Nanobody substitutions against Heimdallarchaeum Cas6

The target is the CRISPR-associated endoribonuclease Cas6 from Heimdallarchaeum.

Target sequence: MRLKIFVEKVTDGPLNFNYQHWLASAILRKISESKKEVSQRLHRKTKFKYYNFSNLIIEKKQVSKKGLYFKEAFFYFVSIDNDFLDGLATGVFKDLKFHLGAQQFIVKRIKVEDNEDIKSECTLRTLSPVYTKTLRKNKEGKLKPYDLTPKDLKFNENLHRNLLERYYRYYGRKPKQDFFEITKIHTLKLMRVLIKNSYRRCTLMTFDVQAGKELLEFAYNTGLGEKTGLGFGCIEVVE

Starting nanobody, numbered sequentially along its chain: EVQLVESGGGLVQAGGSLRLSCVASGITLGNNALAWYRQPPGNERDWVATILQEYGNYADSVKGRFTVSRDNAKNTLYLQMNSLEPEDTATYYCWDLEYSIWGQGTLVTVSS

Backbone model:
Amino acid sequence: MRLKIFVEKVTDGPLNFNYQHWLASAILRKISESKKEVSQRLHRKTKFKYYNFSNLIIEKKQVSKKGLYFKEAFFYFVSIDNDFLDGLATGVFKDLKFHLGAQQFIVKRIKVEDNEDIKSECTLRTLSPVYTKTLRKNKEGKLKPYDLTPKDLKFNENLHRNLLERYYRYYGRKPKQDFFEITKIHTLKLMRVLIKNSYRRCTLMTFDVQAGKELLEFAYNTGLGEKTGLGFGCIEVVE
Amino acid sequence: EVQLVESGGGLVQAGGSLRLSCVASGITLGNNALAWYRQPPGNERDWVATILQEYGNYADSVKGRFTVSRDNAKNTLYLQMNSLEPEDTATYYCWDLEYSIWGQGTLVTVSS
Repeated sequence: MRLKIFVEKVTDGPLNFNYQHWLASAILRKISESKKEVSQRLHRKTKFKYYNFSNLIIEKKQVSKKGLYFKEAFFYFVSIDNDFLDGLATGVFKDLKFHLGAQQFIVKRIKVEDNEDIKSECTLRTLSPVYTKTLRKNKEGKLKPYDLTPKDLKFNENLHRNLLERYYRYYGRKPKQDFFEITKIHTLKLMRVLIKNSYRRCTLMTFDVQAGKELLEFAYNTGLGEKTGLGFGCIEVVE
Repeated sequence: EVQLVESGGGLVQAGGSLRLSCVASGITLGNNALAWYRQPPGNERDWVATILQEYGNYADSVKGRFTVSRDNAKNTLYLQMNSLEPEDTATYYCWDLEYSIWGQGTLVTVSS
């Protein structure tokens, strides 16, 4: 299940292009303020998070060197755990206001979107960048992190392995059909996103996929790739 | 022509029960997140309850006493209020966040 959250920017200044970590903080703060039990679960240190969210989706915007100028936007919040969905909605109802850096926002609307009937063959679009990495030898022969793109042979393999590991950790069982194959990429944009203290190479894409239905449903409800709890790898079904 | 109309308020003694209704017209409540608020006399509006599909969340002051529900076929939001206390005296409003619309409210008076 996912929440579609409509927001209005009430300040006139530009939103910094690197707003994603502020959005993450704002979302987690709303959930933390909802109720004590949900806040305690949210702050547990776990290897995987079973919630995810998109970037701001802005239909009418002006792009400048200083950032983004707009009035209205929306984003998705998704989870297979209803406590986090309820927590976010309640936190918003308690206080409609939030900020992303110097820009102030008010939540205008929350809409619950029912789960998609996701087919094993479909077209997907990223609503936030996908992040996945491997280890690769540098010029000095040392293993260093290498941020994968769709041009790398391991990109699909690492996404599949990560998704299967998260699925198994959550359900305690394997999916009935364990395959995941990106068959075509319609659009591709590489971007650098600040994660902690380093910029990481991430992927925005619209792509065709063939995968087990259970794995696709899990990806839809928890995100695709690494760092999904920080808002990476949010997807929607196209068509 | 969009309206939210609350009803079911009245005078009740402490320990009593009331069921409030909020009927929407000109809009469909559907899958929107919906809430109940209340405004005590001389005070600001306070959040009371939220409903997301079938899941209700409640302010600490009403938890265990109030239940929120909806009937999408009737386009109606409900608030069942049990074990009413004098501090529950307020005008009760439903809120659809999509349209930012308040109804006229329904007055609940709880006497000691």

All structures and binding effects here are model predictions, and experiments might show something different.

1. What does Asn31Lys + Asn32Trp + Leu97Trp do to the starting design? Predicted binding is reduced. Originally, binder Asn31 hydrogen-bonds to the backbone of target Val112, binder Asn32 only grazes the surface, and binder Leu97 nestles among target Phe93, Leu96, Lys108, Arg109 and Ile110. The larger replacements may crowd these sites, but the candidate cannot be placed reliably and no single substitution can be blamed.

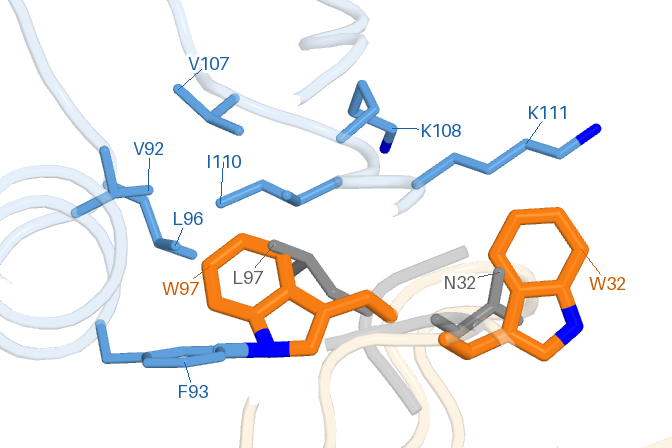
Leu97Trp and Asn32Trp near target Phe93, Ile110 and Lys111, with old side chains gray, new ones orange and target residues blue. In every panel, a dashed line is a polar contact in that particular model; the text follows the consensus of the predictions, so the two can differ.

2. How does Asn31Tyr fare alone? It underperforms the starting design in silico. With no dependable model of the complex, the cause is uncertain, but an aromatic ring may not fit where the small CDR1 amide lies against target Val112.

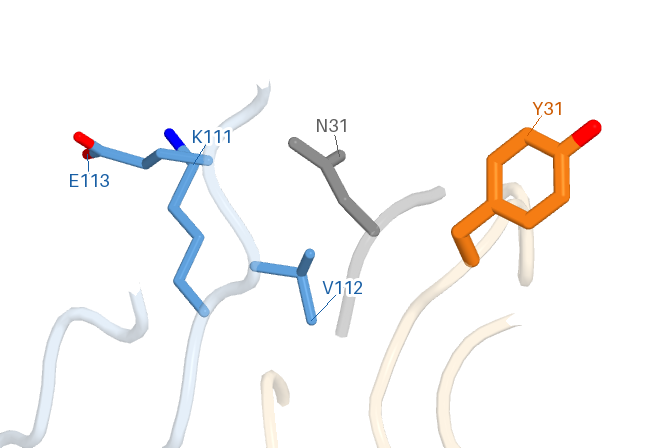
Asn31Tyr beside target Lys111, Val112 and Glu113.

3. What follows from Leu34Glu? It is predicted to be harmful. Binder Leu34, in CDR1, only brushes target Phe93, and the candidate has no well-defined placement, so contacts explain little. This position usually faces a nanobody's core, where a charge could disturb the fold.

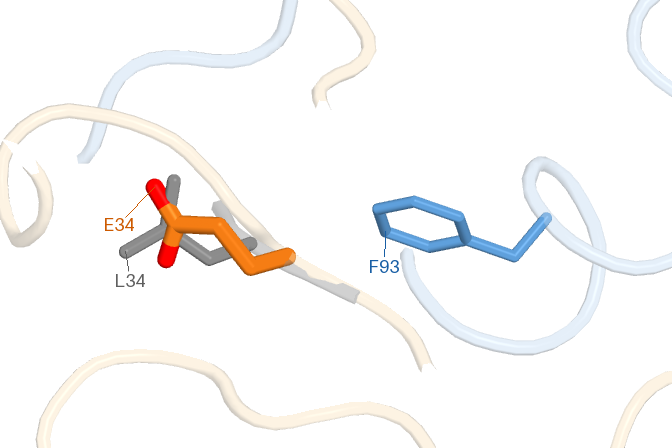
Leu34Glu with target Phe93.

4. What is the effect of Asn31Phe + Thr50Tyr + Leu52Tyr? The candidate is predicted to bind worse, so the starting sequence remains the working design. In CDR2, Thr50 rests on target Phe93, while binder Leu52 fits among target Leu3, Leu85, Asp86 and Val112. The added rings may overfill the interface, though no trustworthy structure emerges to show where.

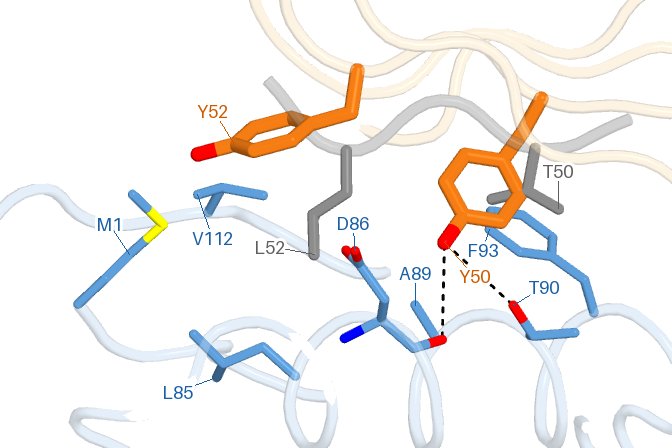
Leu52Tyr and Thr50Tyr near target Leu85, Asp86, Thr90 and Phe93.

5. How does Tyr55Arg + Ser100Asn compare? Predicted binding is greatly improved, and this becomes the working design. Tyr55 in CDR2 touched only target Asn82, whereas arginine also packs against target Asp86 and forms a salt bridge with it. Asn100 in CDR3 merely skims target Lys108. The new charge pair is the likelier cause, although this candidate does not separate the substitutions.

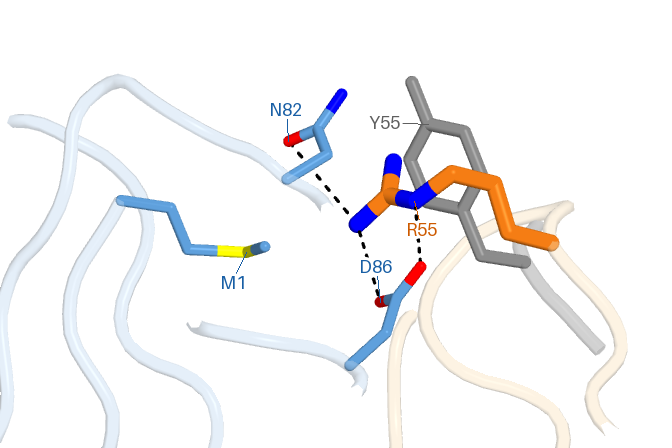
Tyr55Arg with target Met1, Asn82 and Asp86.

6. What happens with Gln53Arg + Glu98Tyr? The pair is predicted to destabilize the complex. Binder Arg53 gains a salt bridge to target Asp114, and binder Tyr98 trades a backbone hydrogen bond to target Arg109 for one to Lys108. Meanwhile, binder Arg55 stops packing against target Asp86. That loss may outweigh the gains, but the contacts give no clear answer.

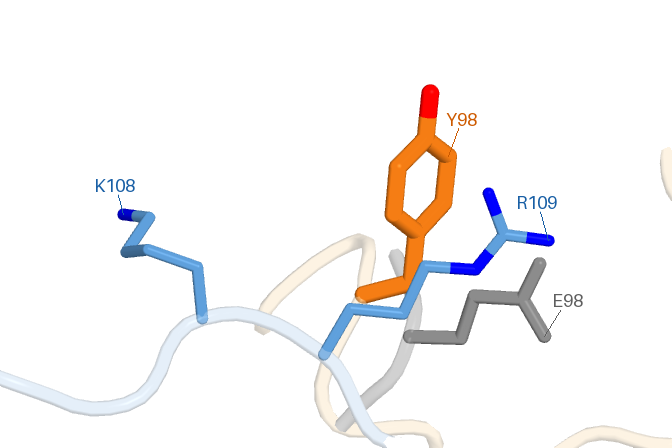
Glu98Tyr near target Lys108 and Arg109, with the old binder laid onto the new pose.

7. What does Arg55Phe change? Predicted binding is sharply reduced, so Arg55 stays. Phenylalanine still lies against target Asn82 but loses both the packing and the salt bridge with target Asp86. Because binder Asn100 is still present, this isolates position 55. With tyrosine and phenylalanine both in poorer designs, the acidic site appears to prefer arginine's charge to a ring.

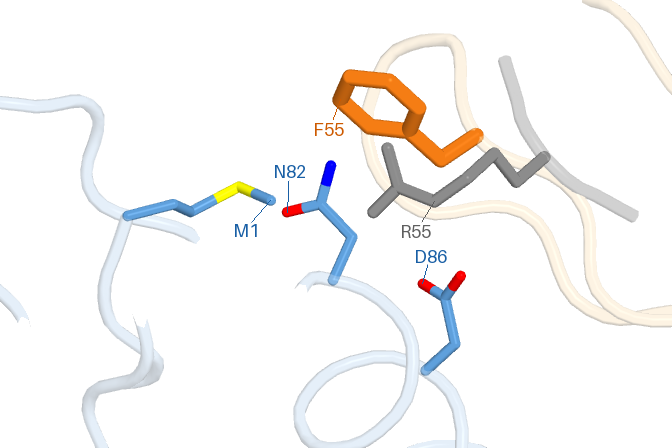
Arg55Phe with target Met1, Asn82 and Asp86.

8. How does the complex respond to Ala33Pro? The candidate outperforms the working design in silico and replaces it. Alanine at this CDR1 position touched only target Phe93, while proline also reaches Ala89 and Ile110. Neighboring binder Asn32 now leans on target Lys111 and hydrogen-bonds to the Val112 backbone. Proline plausibly fills a hydrophobic hollow while restraining the loop.

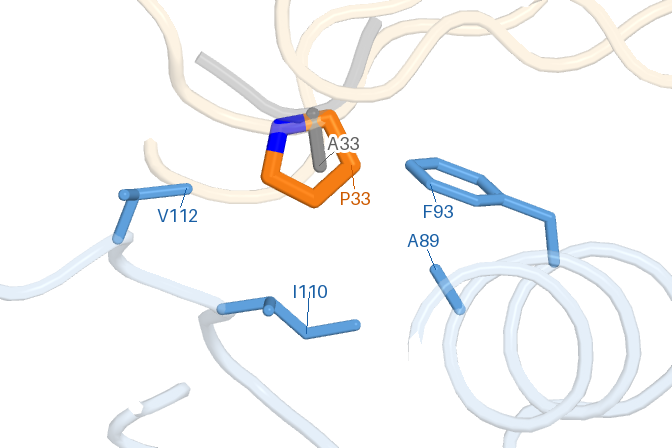
Ala33Pro among target Ala89, Phe93, Ile110 and Val112.

9. What comes of Asn32Asp + Glu98Ser? Predicted binding is essentially unchanged, and neither substitution is kept. Binder Asp32 retains the asparagine's contacts and adds a salt bridge to target Arg109, while binder position 98 exchanges its own salt bridge to Arg109 for a hydrogen bond. Moving the charge between loops may roughly balance out.

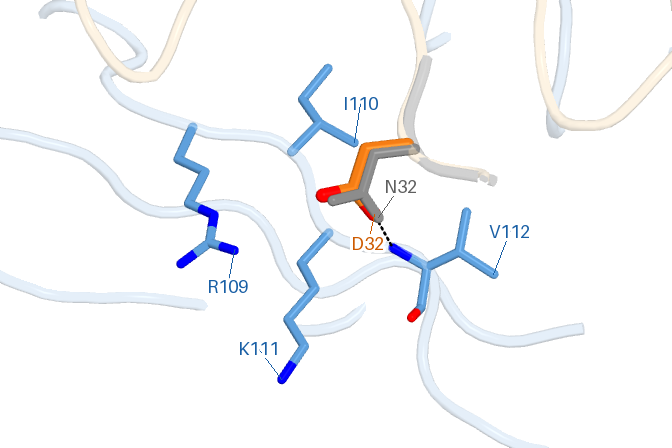
Asn32Asp alongside target Arg109, Ile110, Lys111 and Val112.

10. Where does Gln53Gly + Glu54Asp + Glu98Asn lead? The set is predicted to be harmless but no better, and is not carried forward. Binder position 53 loses its contact with target Met1, and position 54 has no lasting contact either way. Binder Asn98 gives up the salt bridge to target Arg109 but hydrogen-bonds to the Ile110 backbone. The lost contacts therefore seem dispensable or replaceable.

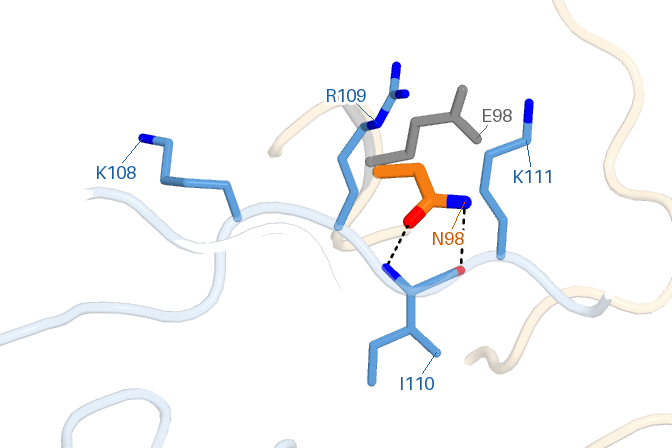
Glu98Asn alongside target Lys108, Arg109, Ile110 and Lys111.

11. How does Pro33Thr + Leu97Ile perform? It is predicted to bind far worse. Binder Thr33 keeps target Phe93 but loses Ala89 and Ile110, and binder Asn32 releases target Lys111 and Val112, reversing the gains of candidate 8. Binder Ile97, which branches closer to its backbone than leucine, no longer reaches target Leu96 or Lys108. Either substitution could contribute.

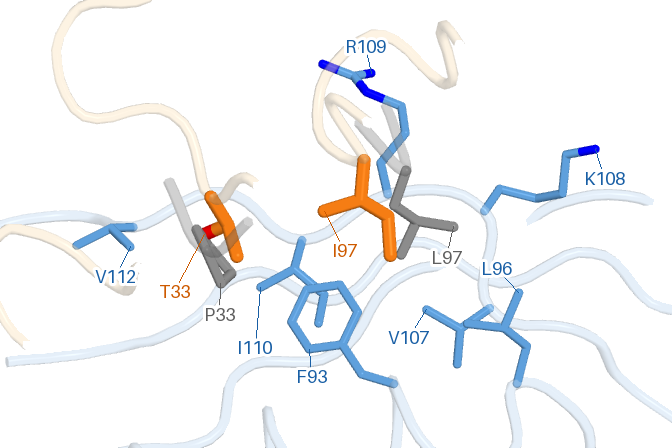
Leu97Ile and Pro33Thr around target Phe93, Leu96 and Ile110.

12. What results from Leu52Tyr + Arg55Lys + Trp95Lys? Predicted binding is greatly reduced. In the working design, Leu52 sits against target Met1, Leu3, Leu85 and Asp86, and binder Trp95 covers target Phe93 and Leu96. Tyrosine may be too bulky for the former site and lysine too polar for the latter. Binder Lys55 keeps the charge but lacks arginine's broad hydrogen-bonding group. No reliable structure is available to distinguish these possibilities.

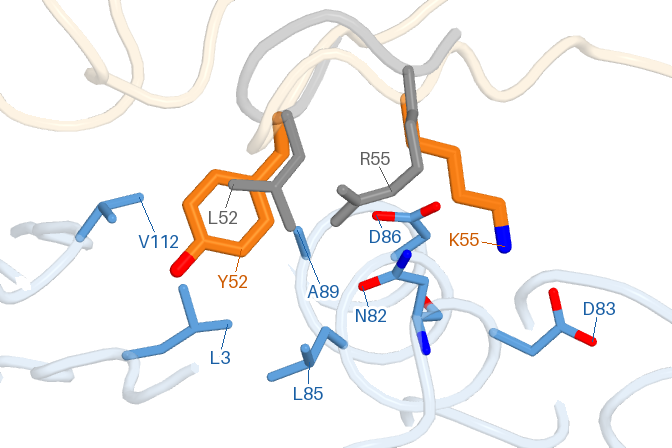
Leu52Tyr and Arg55Lys near target Asn82, Leu85 and Asp86, with the candidate laid onto the earlier design's pose.

13. What does Glu54Asp + Asn57Thr + Glu98Ala do? It is predicted to stabilize the complex and becomes the working design. Binder Ala98 forgoes the salt bridge to target Arg109, instead hydrogen-bonding through its backbone to Arg109 and Ile110 and touching Lys111. Binder Leu97 also gains a backbone bond to target Ile110. Binder Thr57 replaces a hydrogen bond to target Lys35 with packing against Lys35 and Thr90, while binder Asp54 stays unengaged. Closer pairing of CDR3 with the target strand may help, but no substitution is isolated.

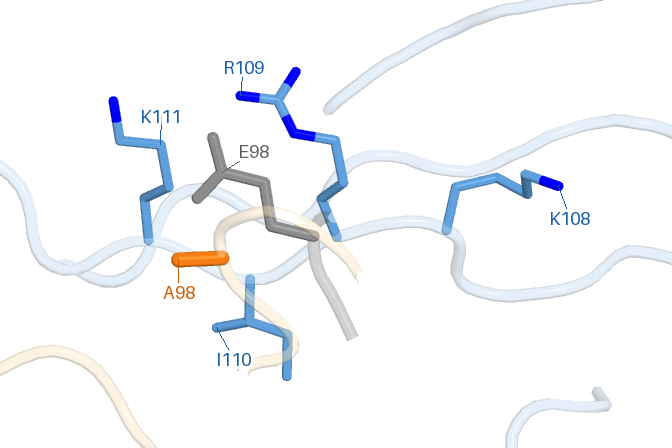
Glu98Ala alongside target Lys108, Arg109, Ile110 and Lys111.

14. How does Pro33Val + Leu97Tyr + Ala98Arg turn out? It underperforms in silico and is set aside. Binder Val33 still meets target Phe93 and Ile110, but binder positions 97 and 98 lose their packing and backbone bonds, leaving only glancing contact. Their added bulk, or arginine's charge near target Lys108 and Arg109, may push CDR3 away.

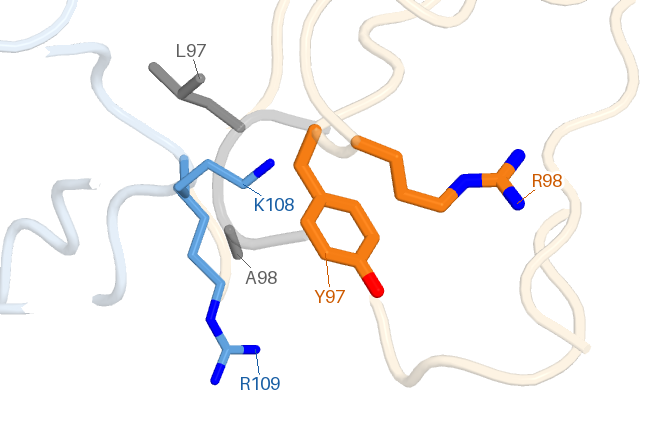
Leu97Tyr and Ala98Arg near target Lys108 and Arg109, with the old binder laid onto the new pose.

15. What is the outcome of Leu34Ile + Leu97Thr? The candidate is predicted to bind worse. Binder Thr97 adds a hydrogen bond to the backbone of target Ile110 but no longer packs against Leu96 or Arg109. Binder Ile34 makes no consistent contact, and binder Thr50 parts from target Thr90. The added polar bond may not repay the lost packing.

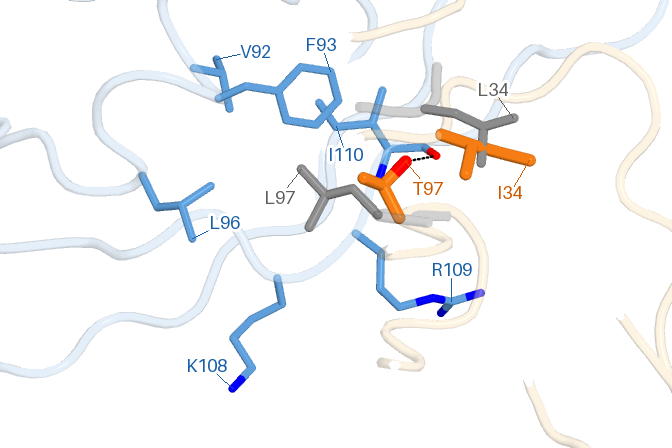
Leu97Thr and Leu34Ile with target Phe93, Leu96, Arg109 and Ile110.

The best design overall is candidate 13, which is predicted to bind far better than the start. It carries Ala33Pro + Glu54Asp + Tyr55Arg + Asn57Thr + Glu98Ala + Ser100Asn.

Final sequence: EVQLVESGGGLVQAGGSLRLSCVASGITLGNNPLAWYRQPPGNERDWVATILQDRGTYADSVKGRFTVSRDNAKNTLYLQMNSLEPEDTATYYCWDLAYNIWGQGTLVTVSS

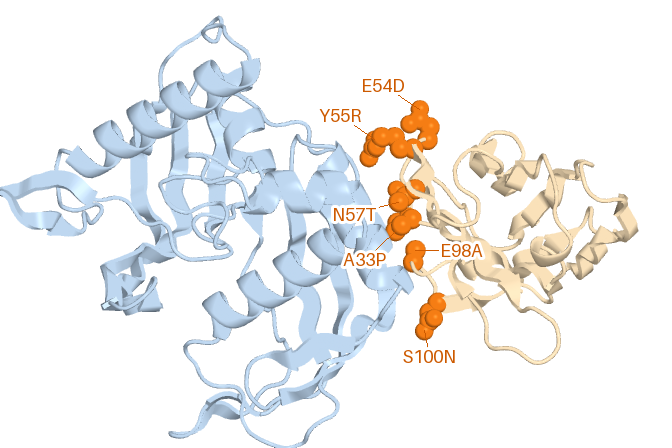
The whole final complex, with the target pale blue, the binder pale orange and side chains that differ from the start as orange spheres.

Against this target, the predictions favor close hydrophobic packing around target Phe93, supplied by binder Pro33, Ala35, Thr50, Trp95 and Leu97, with binder Leu52 against target Met1 and Leu85. The best-supported choices are proline at binder position 33 and arginine at 55, the latter paired with target Asp86. Along the target strand from Arg109 to Val112, the favored design relies on backbone hydrogen bonds involving binder Asn32, Leu97 and a small Ala98, and needs no salt bridge to Arg109.

The predictions disfavor tyrosine at binder position 31, glutamate at 34 and an aromatic ring in place of Arg55. Enlarging binder Thr50 or Leu52, charging position 95 or replacing Leu97 also looks unfavorable, although that evidence comes only from combined substitutions.